Scientist: The surface this nanobody covers on TusA, a sulfur carrier protein from Gilliamella, is mostly helical, with nonpolar side chains beside positively charged ones.

The target sequence is: MKADKELNTTGLRCPEPIMMVRKTMRELAVGQVLLVIADDLATTRDIPSFCRHMDHELLSSQIECPPFYYWIKKMH

The starting nanobody is: QVQLVESGGGLVQPGGRLRLSCAASGFTGPPLMMQWYRQSPGTERELVAAIFPLVGDTDYGDSVKGRFTISRDNAKTTVYLEMNSLKPEDTATYYCSAMHGGDDYWGRGTQVTVSS

Predicted structure:
Amino acid sequence: MKADKELNTTGLRCPEPIMMVRKTMRELAVGQVLLVIADDLATTRDIPSFCRHMDHELLSSQIECPPFYYWIKKMH
Amino acid sequence: QVQLVESGGGLVQPGGRLRLSCAASGFTGPPLMMQWYRQSPGTERELVAAIFPLVGDTDYGDSVKGRFTISRDNAKTTVYLEMNSLKPEDTATYYCSAMHGGDDYWGRGTQVTVSS
Repeated sequence: MKADKELNTTGLRCPEPIMMVRKTMRELAVGQVLLVIADDLATTRDIPSFCRHMDHELLSSQIECPPFYYWIKKMH
Repeated sequence: QVQLVESGGGLVQPGGRLRLSCAASGFTGPPLMMQWYRQSPGTERELVAAIFPLVGDTDYGDSVKGRFTISRDNAKTTVYLEMNSLKPEDTATYYCSAMHGGDDYWGRGTQVTVSS
């Protein structure tokens, strides 16, 4: 799956990955897709929650084993 | 049971200031992120300010930068919004929200009206 921007948060732990995701999403234009790469297990819970809270679309995720991958589309 | 309770809203003249509070109760520790949103009738809600209570990192909407300050109490369960140099455009219902444990929580809102 293609992304307009990539954000690598490997090596970071809660809350740092979600803080970086929030800041990066603010910089995107509506319709752009962010690829987030993470290895903190907390992101498997926090990223879906963030997408629901911020009304962004989680297009896809690969979370079977680290590193985890999340494709997030900016909807507003 | 989890609750977010906003307070401190009211009527103020342009150029004035207000301090909003959001008290979070029922959480098993500080929330991951707490935020202030605002909404005027007929508009979509707008992010005003956010804080990550454990680390203290903050962020602001462009329309309020330099005028509003988000902060937290020592227990990191109450969040404040200090609003300075208020303008009629700041008139809205202000909502507190929190992310914790994979869930989203919203307060009922407090009205801020800036009018002469």

How do they meet?

Colleague: Numbering each chain sequentially, without an antibody scheme, binder L32 in CDR1 and F52 and V55 in CDR2 cover the target's nonpolar P15, I18 and M19. Binder aspartates pair with target R22, K23 and R26, while CDR3 lies along target S49 through H53. These structures and all the outcomes are computed predictions, with no binding measurements behind them.

Scientist: Each trial is compared with the best design so far, the baseline. What happens with L32F+D103S? Binder L32 rests against target P15, I18 and D46, and D103 grazes target S49.

Colleague: The pair ranks lower, and the binder cannot be placed reliably. A phenyl ring may crowd the leucine's site, but the two effects are not separated.

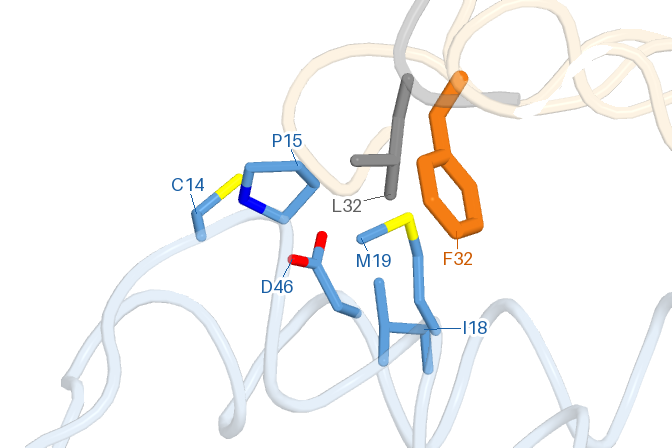
Binder substitution L32F, with the old side chain gray and the new one orange, beside target P15, I18 and D46 in blue. Here and below, any dashes link polar atoms that lie close in one sampled model; some don't hold up in repeat predictions, and the text doesn't count them.

Scientist: And F52W+V55H+D104Y? Binder F52 contacts target I18, M19 and R22, V55 covers target P15 and M19, and D104 hydrogen-bonds to target S49 and H53.

Colleague: This variant underperforms in silico. Its docking is uncertain, though all three side chains grow, so crowding is plausible.

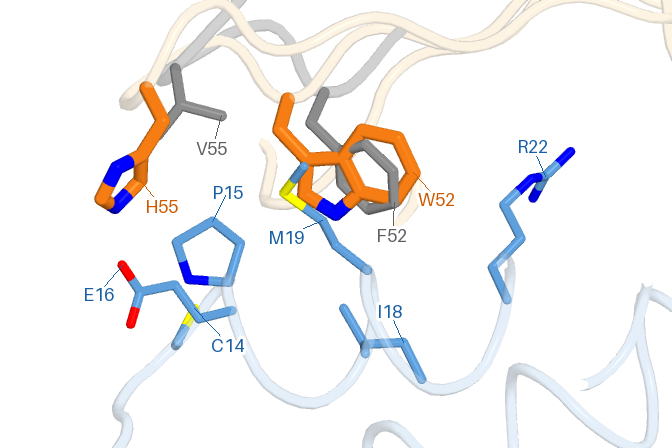
Binder F52W and V55H near target P15, I18, M19 and R22.

Scientist: Take L32H+D59P+S97I. Besides that nonpolar leucine contact, it alters binder D59, salt-bridged to target R22 and R26, and S97, hydrogen-bonded to target H53.

Colleague: It is inferior by the score, with no dependable arrangement to inspect. Proline removes a charge, isoleucine removes a hydroxyl, and histidine brings polarity to a greasy patch. Any of these could hurt.

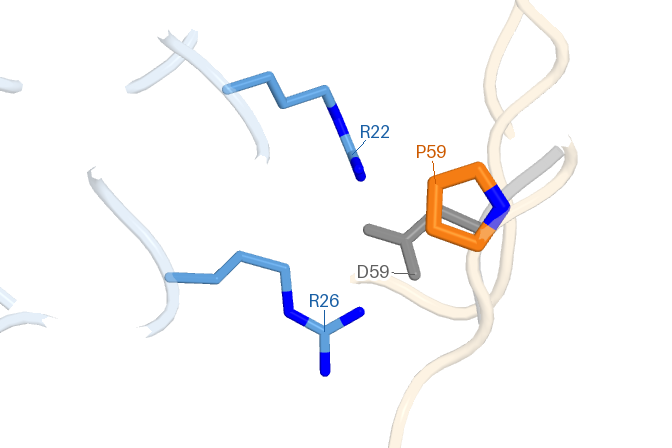
Binder D59P, overlaid on the earlier design's pose, with target R22 and R26.

Scientist: What about G101Q alone? This CDR3 glycine only brushes target R45.

Colleague: The ranking hardly moves, so the baseline stays. Glutamine also just skims R45, apparently adding little.

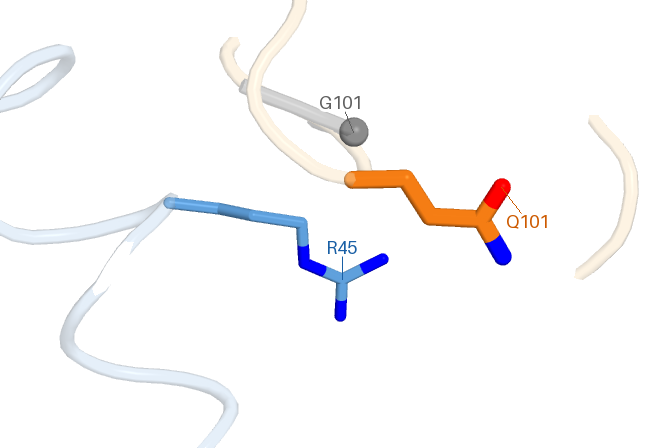
Binder G101Q beside target R45.

Scientist: How does M33F+V55I+M99W fare? Binder M33 leans on target R22, V55 on P15 and M19, and M99 on S49, F50 and H53.

Colleague: The modelled interaction gets weaker, and no clear binding geometry emerges. Rigid rings may fit poorly where flexible methionines sit, though no single substitution can be blamed.

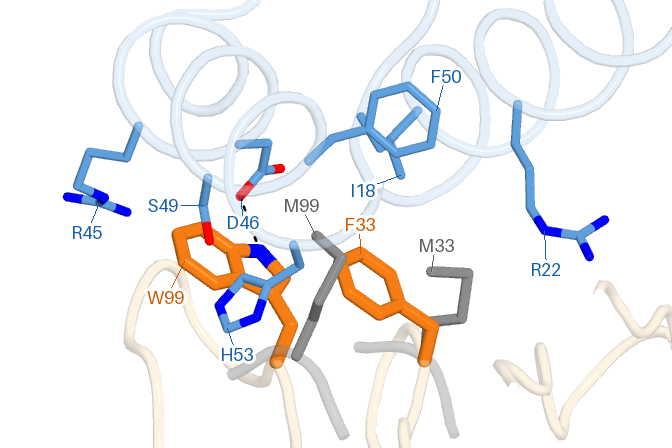
Binder M99W and M33F with target R22, S49, F50 and H53.

Scientist: Suppose the valine over target P15 and M19 changes alone, as V55T.

Colleague: That ranks about level and is not kept. Threonine holds M19 but loses P15, while binder M33 gains contact with target F50. Its valine-like shape may explain the tolerance.

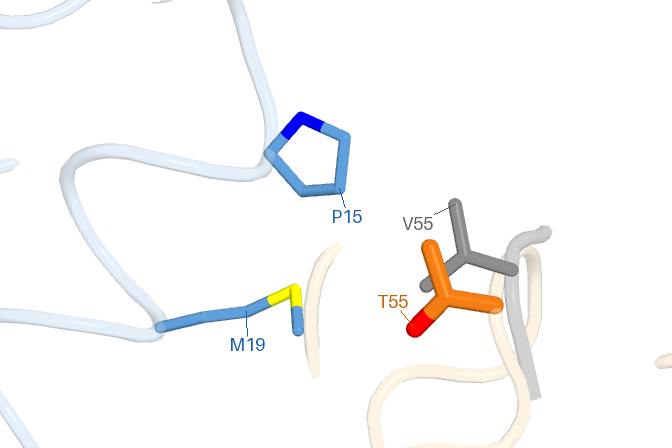
Binder V55T next to target P15 and M19.

Scientist: And D104S? This CDR3 aspartate hydrogen-bonds to target S49 and H53 and lies against the histidine.

Colleague: It outperforms the starting design in silico and becomes the baseline. Serine keeps the bond and packing with H53 but loses the S49 bond, and binder L47 now meets target R26. Perhaps a small neutral side chain serves H53 without the cost of partly burying a charge.

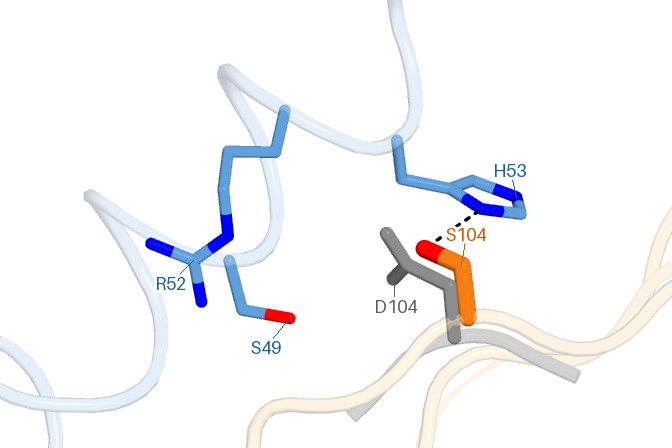
Binder D104S with target S49, R52 and H53.

Scientist: What does V55G+D103L do? The valine covers target P15 and M19, and the aspartate lies at the edge of target S49.

Colleague: It ranks far lower, without a trustworthy pose. Glycine removes the nonpolar side chain and may loosen CDR2, although the leucine could contribute too.

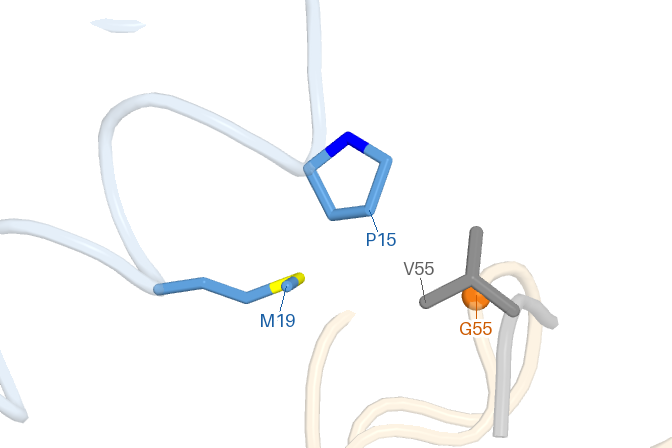
Binder V55G facing target P15 and M19.

Scientist: G101D puts an acid where glycine grazes target R45. Does that matter?

Colleague: The result is essentially unchanged, and glycine stays. Despite the opposite charges, aspartate remains marginal to R45 and forms no salt bridge.

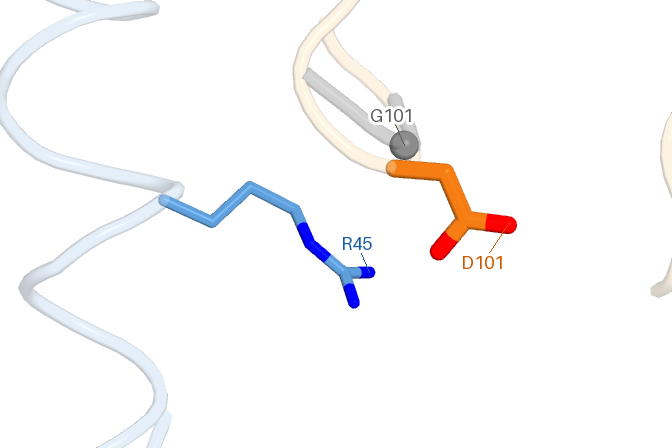
Binder G101D near target R45.

Scientist: Consider L32V+F52V. Both original residues touch target I18, with L32 also on P15 and D46, and F52 on M19 and R22.

Colleague: The modelled interaction gets much weaker. The placement is unresolved, but two short valines probably leave the nonpolar patch poorly covered.

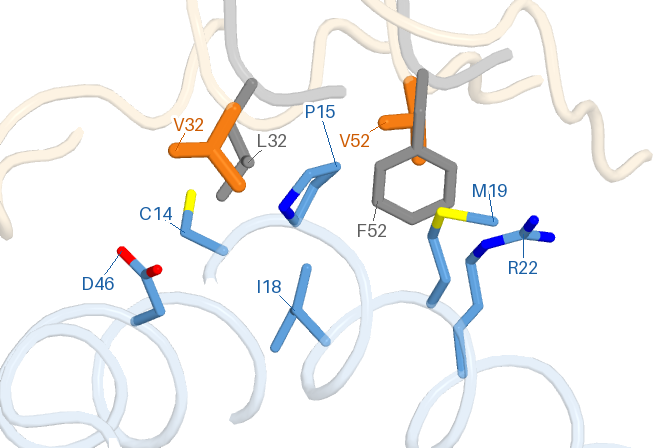
Binder F52V and L32V with target P15, I18, M19, R22 and D46.

Scientist: What of Q35W+D59K+A98Y? Binder Q35 hydrogen-bonds to target H53, A98 scarcely reaches it, and D59 pairs with target R22 and R26.

Colleague: It is far inferior by the score, and its contacts cannot be read with confidence. Lysine would face two arginines, suggesting repulsion, and the new aromatics may crowd H53.

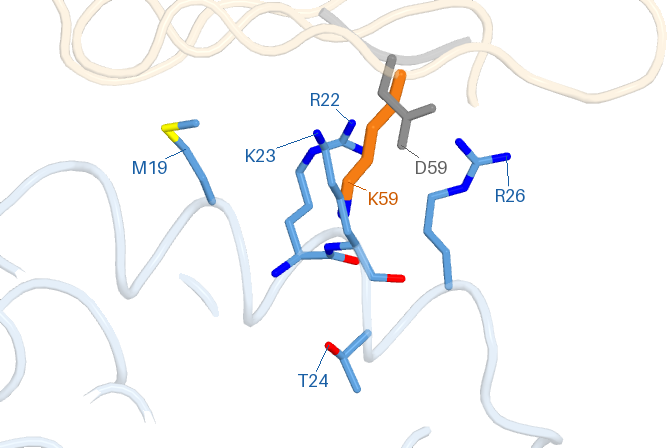
Binder D59K, superimposed on the earlier design's pose, near target R22, K23 and R26.

Scientist: Then Q35E+D103S, changing the glutamine bonded to target H53 and the aspartate skimming target S49?

Colleague: This ranks higher, and both substitutions join the baseline. E35 keeps the H53 bond and adds a salt bridge to target R22, while S103 stays peripheral. Binder D59 loses its packing against R22, and D62 its bridge to target R26. The new charge pair is a plausible cause, but neither substitution is tested alone.

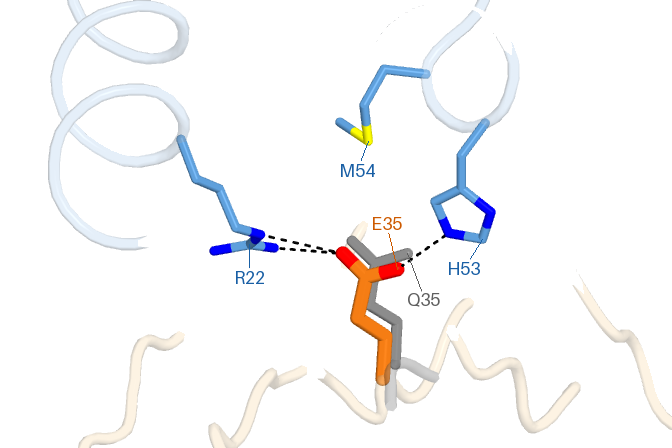
Binder Q35E among target R22, H53 and M54.

Scientist: How about D57E+S97A+G101Q? Binder D57 contacts target M19 and bridges to K23. S97 now only brushes target H53, as G101 does R45.

Colleague: It roughly ties with the baseline and is set aside. E57 keeps M19 but loses the K23 bridge, while A97 and Q101 remain marginal. Binder M33 and E35 gain packing against target R22, and F52 loses target I18, so gains and losses may cancel.

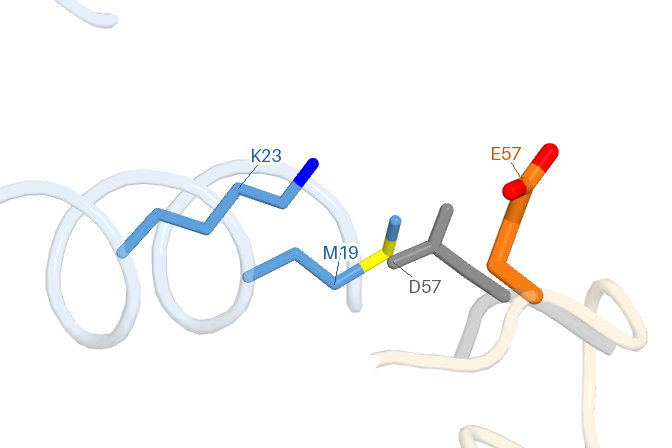
Binder D57E beside target M19 and K23.

Scientist: And P30I+S97A+G101Q? Binder P30, in CDR1, has no consistent target contact, and the other two lightly touch target H53 and R45.

Colleague: The combination is superior by the score, and all three carry forward. I30 finds no steady partner, and A97 and Q101 still only graze theirs, so the contacts do not explain the gain.

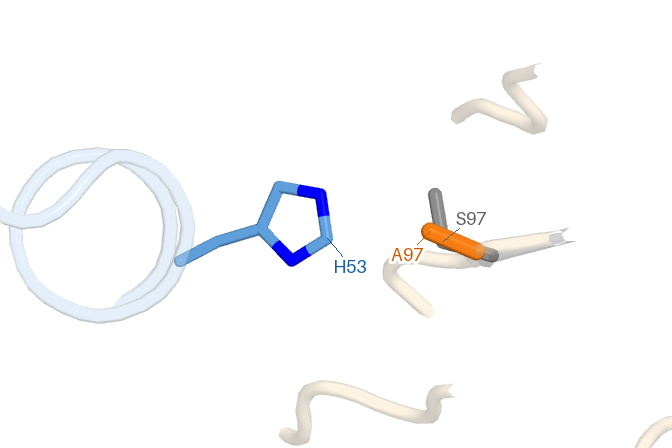
Binder S97A next to target H53.

Scientist: What follows from F52L alone, replacing the ring that sits on target I18, M19 and R22?

Colleague: It underperforms heavily in silico. Leucine touches P15 and M19, giving up I18 and R22. Elsewhere, binder D59 loses its R22 bridge, and D57 leaves M19 and approaches the like-charged target E16. Binder M33 gains I18 and Y37 hydrogen-bonds to R22, evidently without compensating. The ring seems to hold the surrounding interface in register.

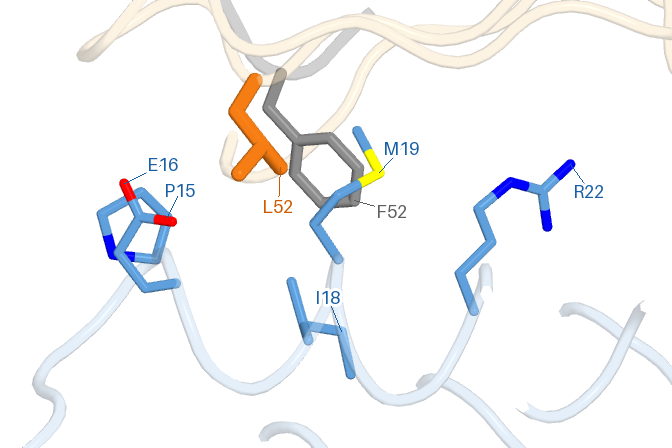
Binder F52L with target P15, E16, I18, M19 and R22.

Scientist: Take D57E+D59E+Q101Y. Binder D57 meets target M19 and K23, D59 bridges to R22 and R26, and Q101 skims R45.

Colleague: It ranks lower. E59 keeps its bridges and adds packing with R22, and Y101 settles against R45, but E57 retains only M19. Losing K23 may matter, yet the earlier D57E combination loses it and stays level, so the cause is unclear.

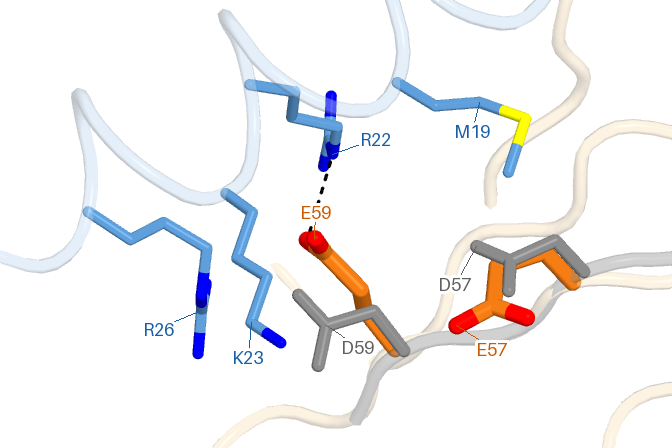
Binder D59E and D57E facing target M19, R22, K23 and R26.

Scientist: And Q101A, shortening the glutamine at the fringe of target R45?

Colleague: There is no appreciable change, so glutamine remains. Alanine makes similarly faint contact, suggesting that this side chain contributes little.

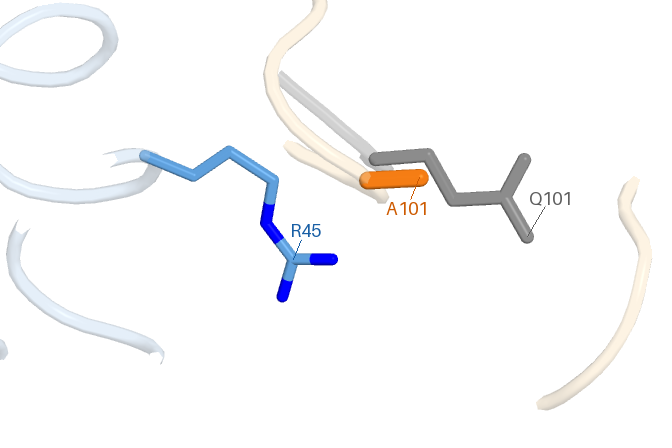
Binder Q101A beside target R45.

Scientist: What about L54E+V55I+Q101G? Binder L54 has no stable target partner, V55 lies on target P15 and M19, and Q101 brushes R45.

Colleague: It performs about like the baseline, which stands. E54 just reaches P15, I55 preserves the valine's contacts, and G101 still grazes R45. A conservative swap and two peripheral changes apparently disturb little.

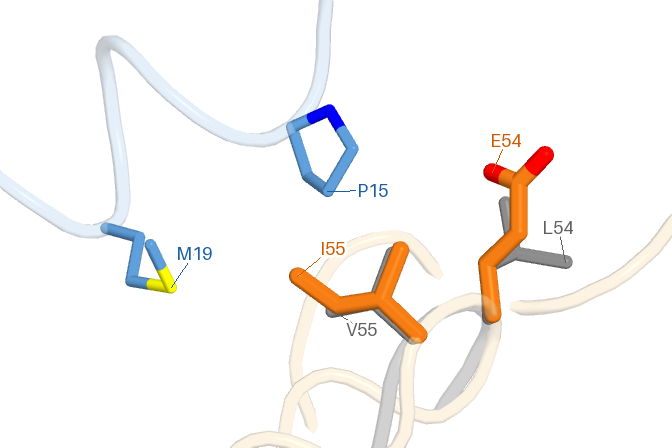
Binder V55I and L54E near target P15 and M19.

Scientist: Which design is best overall?

Colleague: The one carrying P30I+Q35E+S97A+G101Q+D103S+D104S. It ranks far higher than the start, with moderate confidence in its predicted interface.

Its sequence is: QVQLVESGGGLVQPGGRLRLSCAASGFTGIPLMMEWYRQSPGTERELVAAIFPLVGDTDYGDSVKGRFTISRDNAKTTVYLEMNSLKPEDTATYYCAAMHQGSSYWGRGTQVTVSS

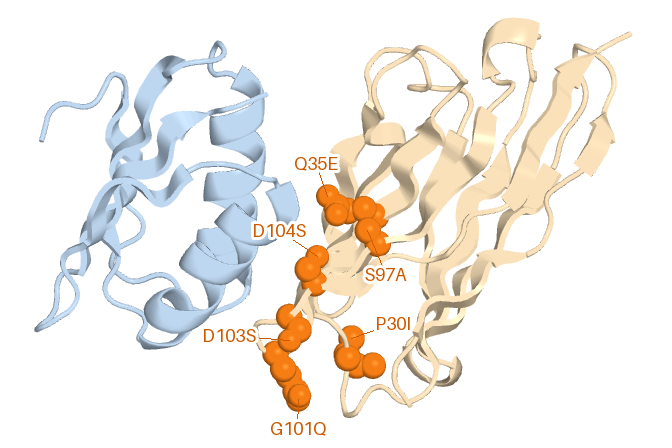
The final complex, with the target pale blue, the binder pale orange and side chains that differ from the start as orange spheres.

Scientist: So what does this target want from a binder?

Colleague: The predictions favor well-fitted nonpolar cover for target P15, I18 and M19, supplied by binder L32, F52 and V55. Phenylalanine at 52 has the clearest support, since leucine alone there is very costly. Position 55 accepts threonine, and isoleucine in one combination, suggesting a modest branched side chain suffices.

They also favor acids facing the basic residues: binder E35 at target R22, D57 at K23, and D59 at R22 and R26. Framework L47 and the Y60 backbone add contacts on that side. Around target H53, the preferred design has hydrogen bonds from binder E35 and a small, neutral S104, with M99 and W106 packed alongside and the G102 backbone bonded to target S49 and R52.

Scientist: And what should a designer avoid?

Colleague: The predictions disfavor variants that shrink the nonpolar cover, remove or reverse the charge at binder 59, or put larger aromatics at 32, 33, 35, 52, 99 or 104. Most of that evidence comes from combined substitutions, so individual blame is uncertain. Binder 101 tolerates glycine, alanine, glutamine and aspartate with little effect, a reminder that an opposite charge nearby does not guarantee a useful salt bridge.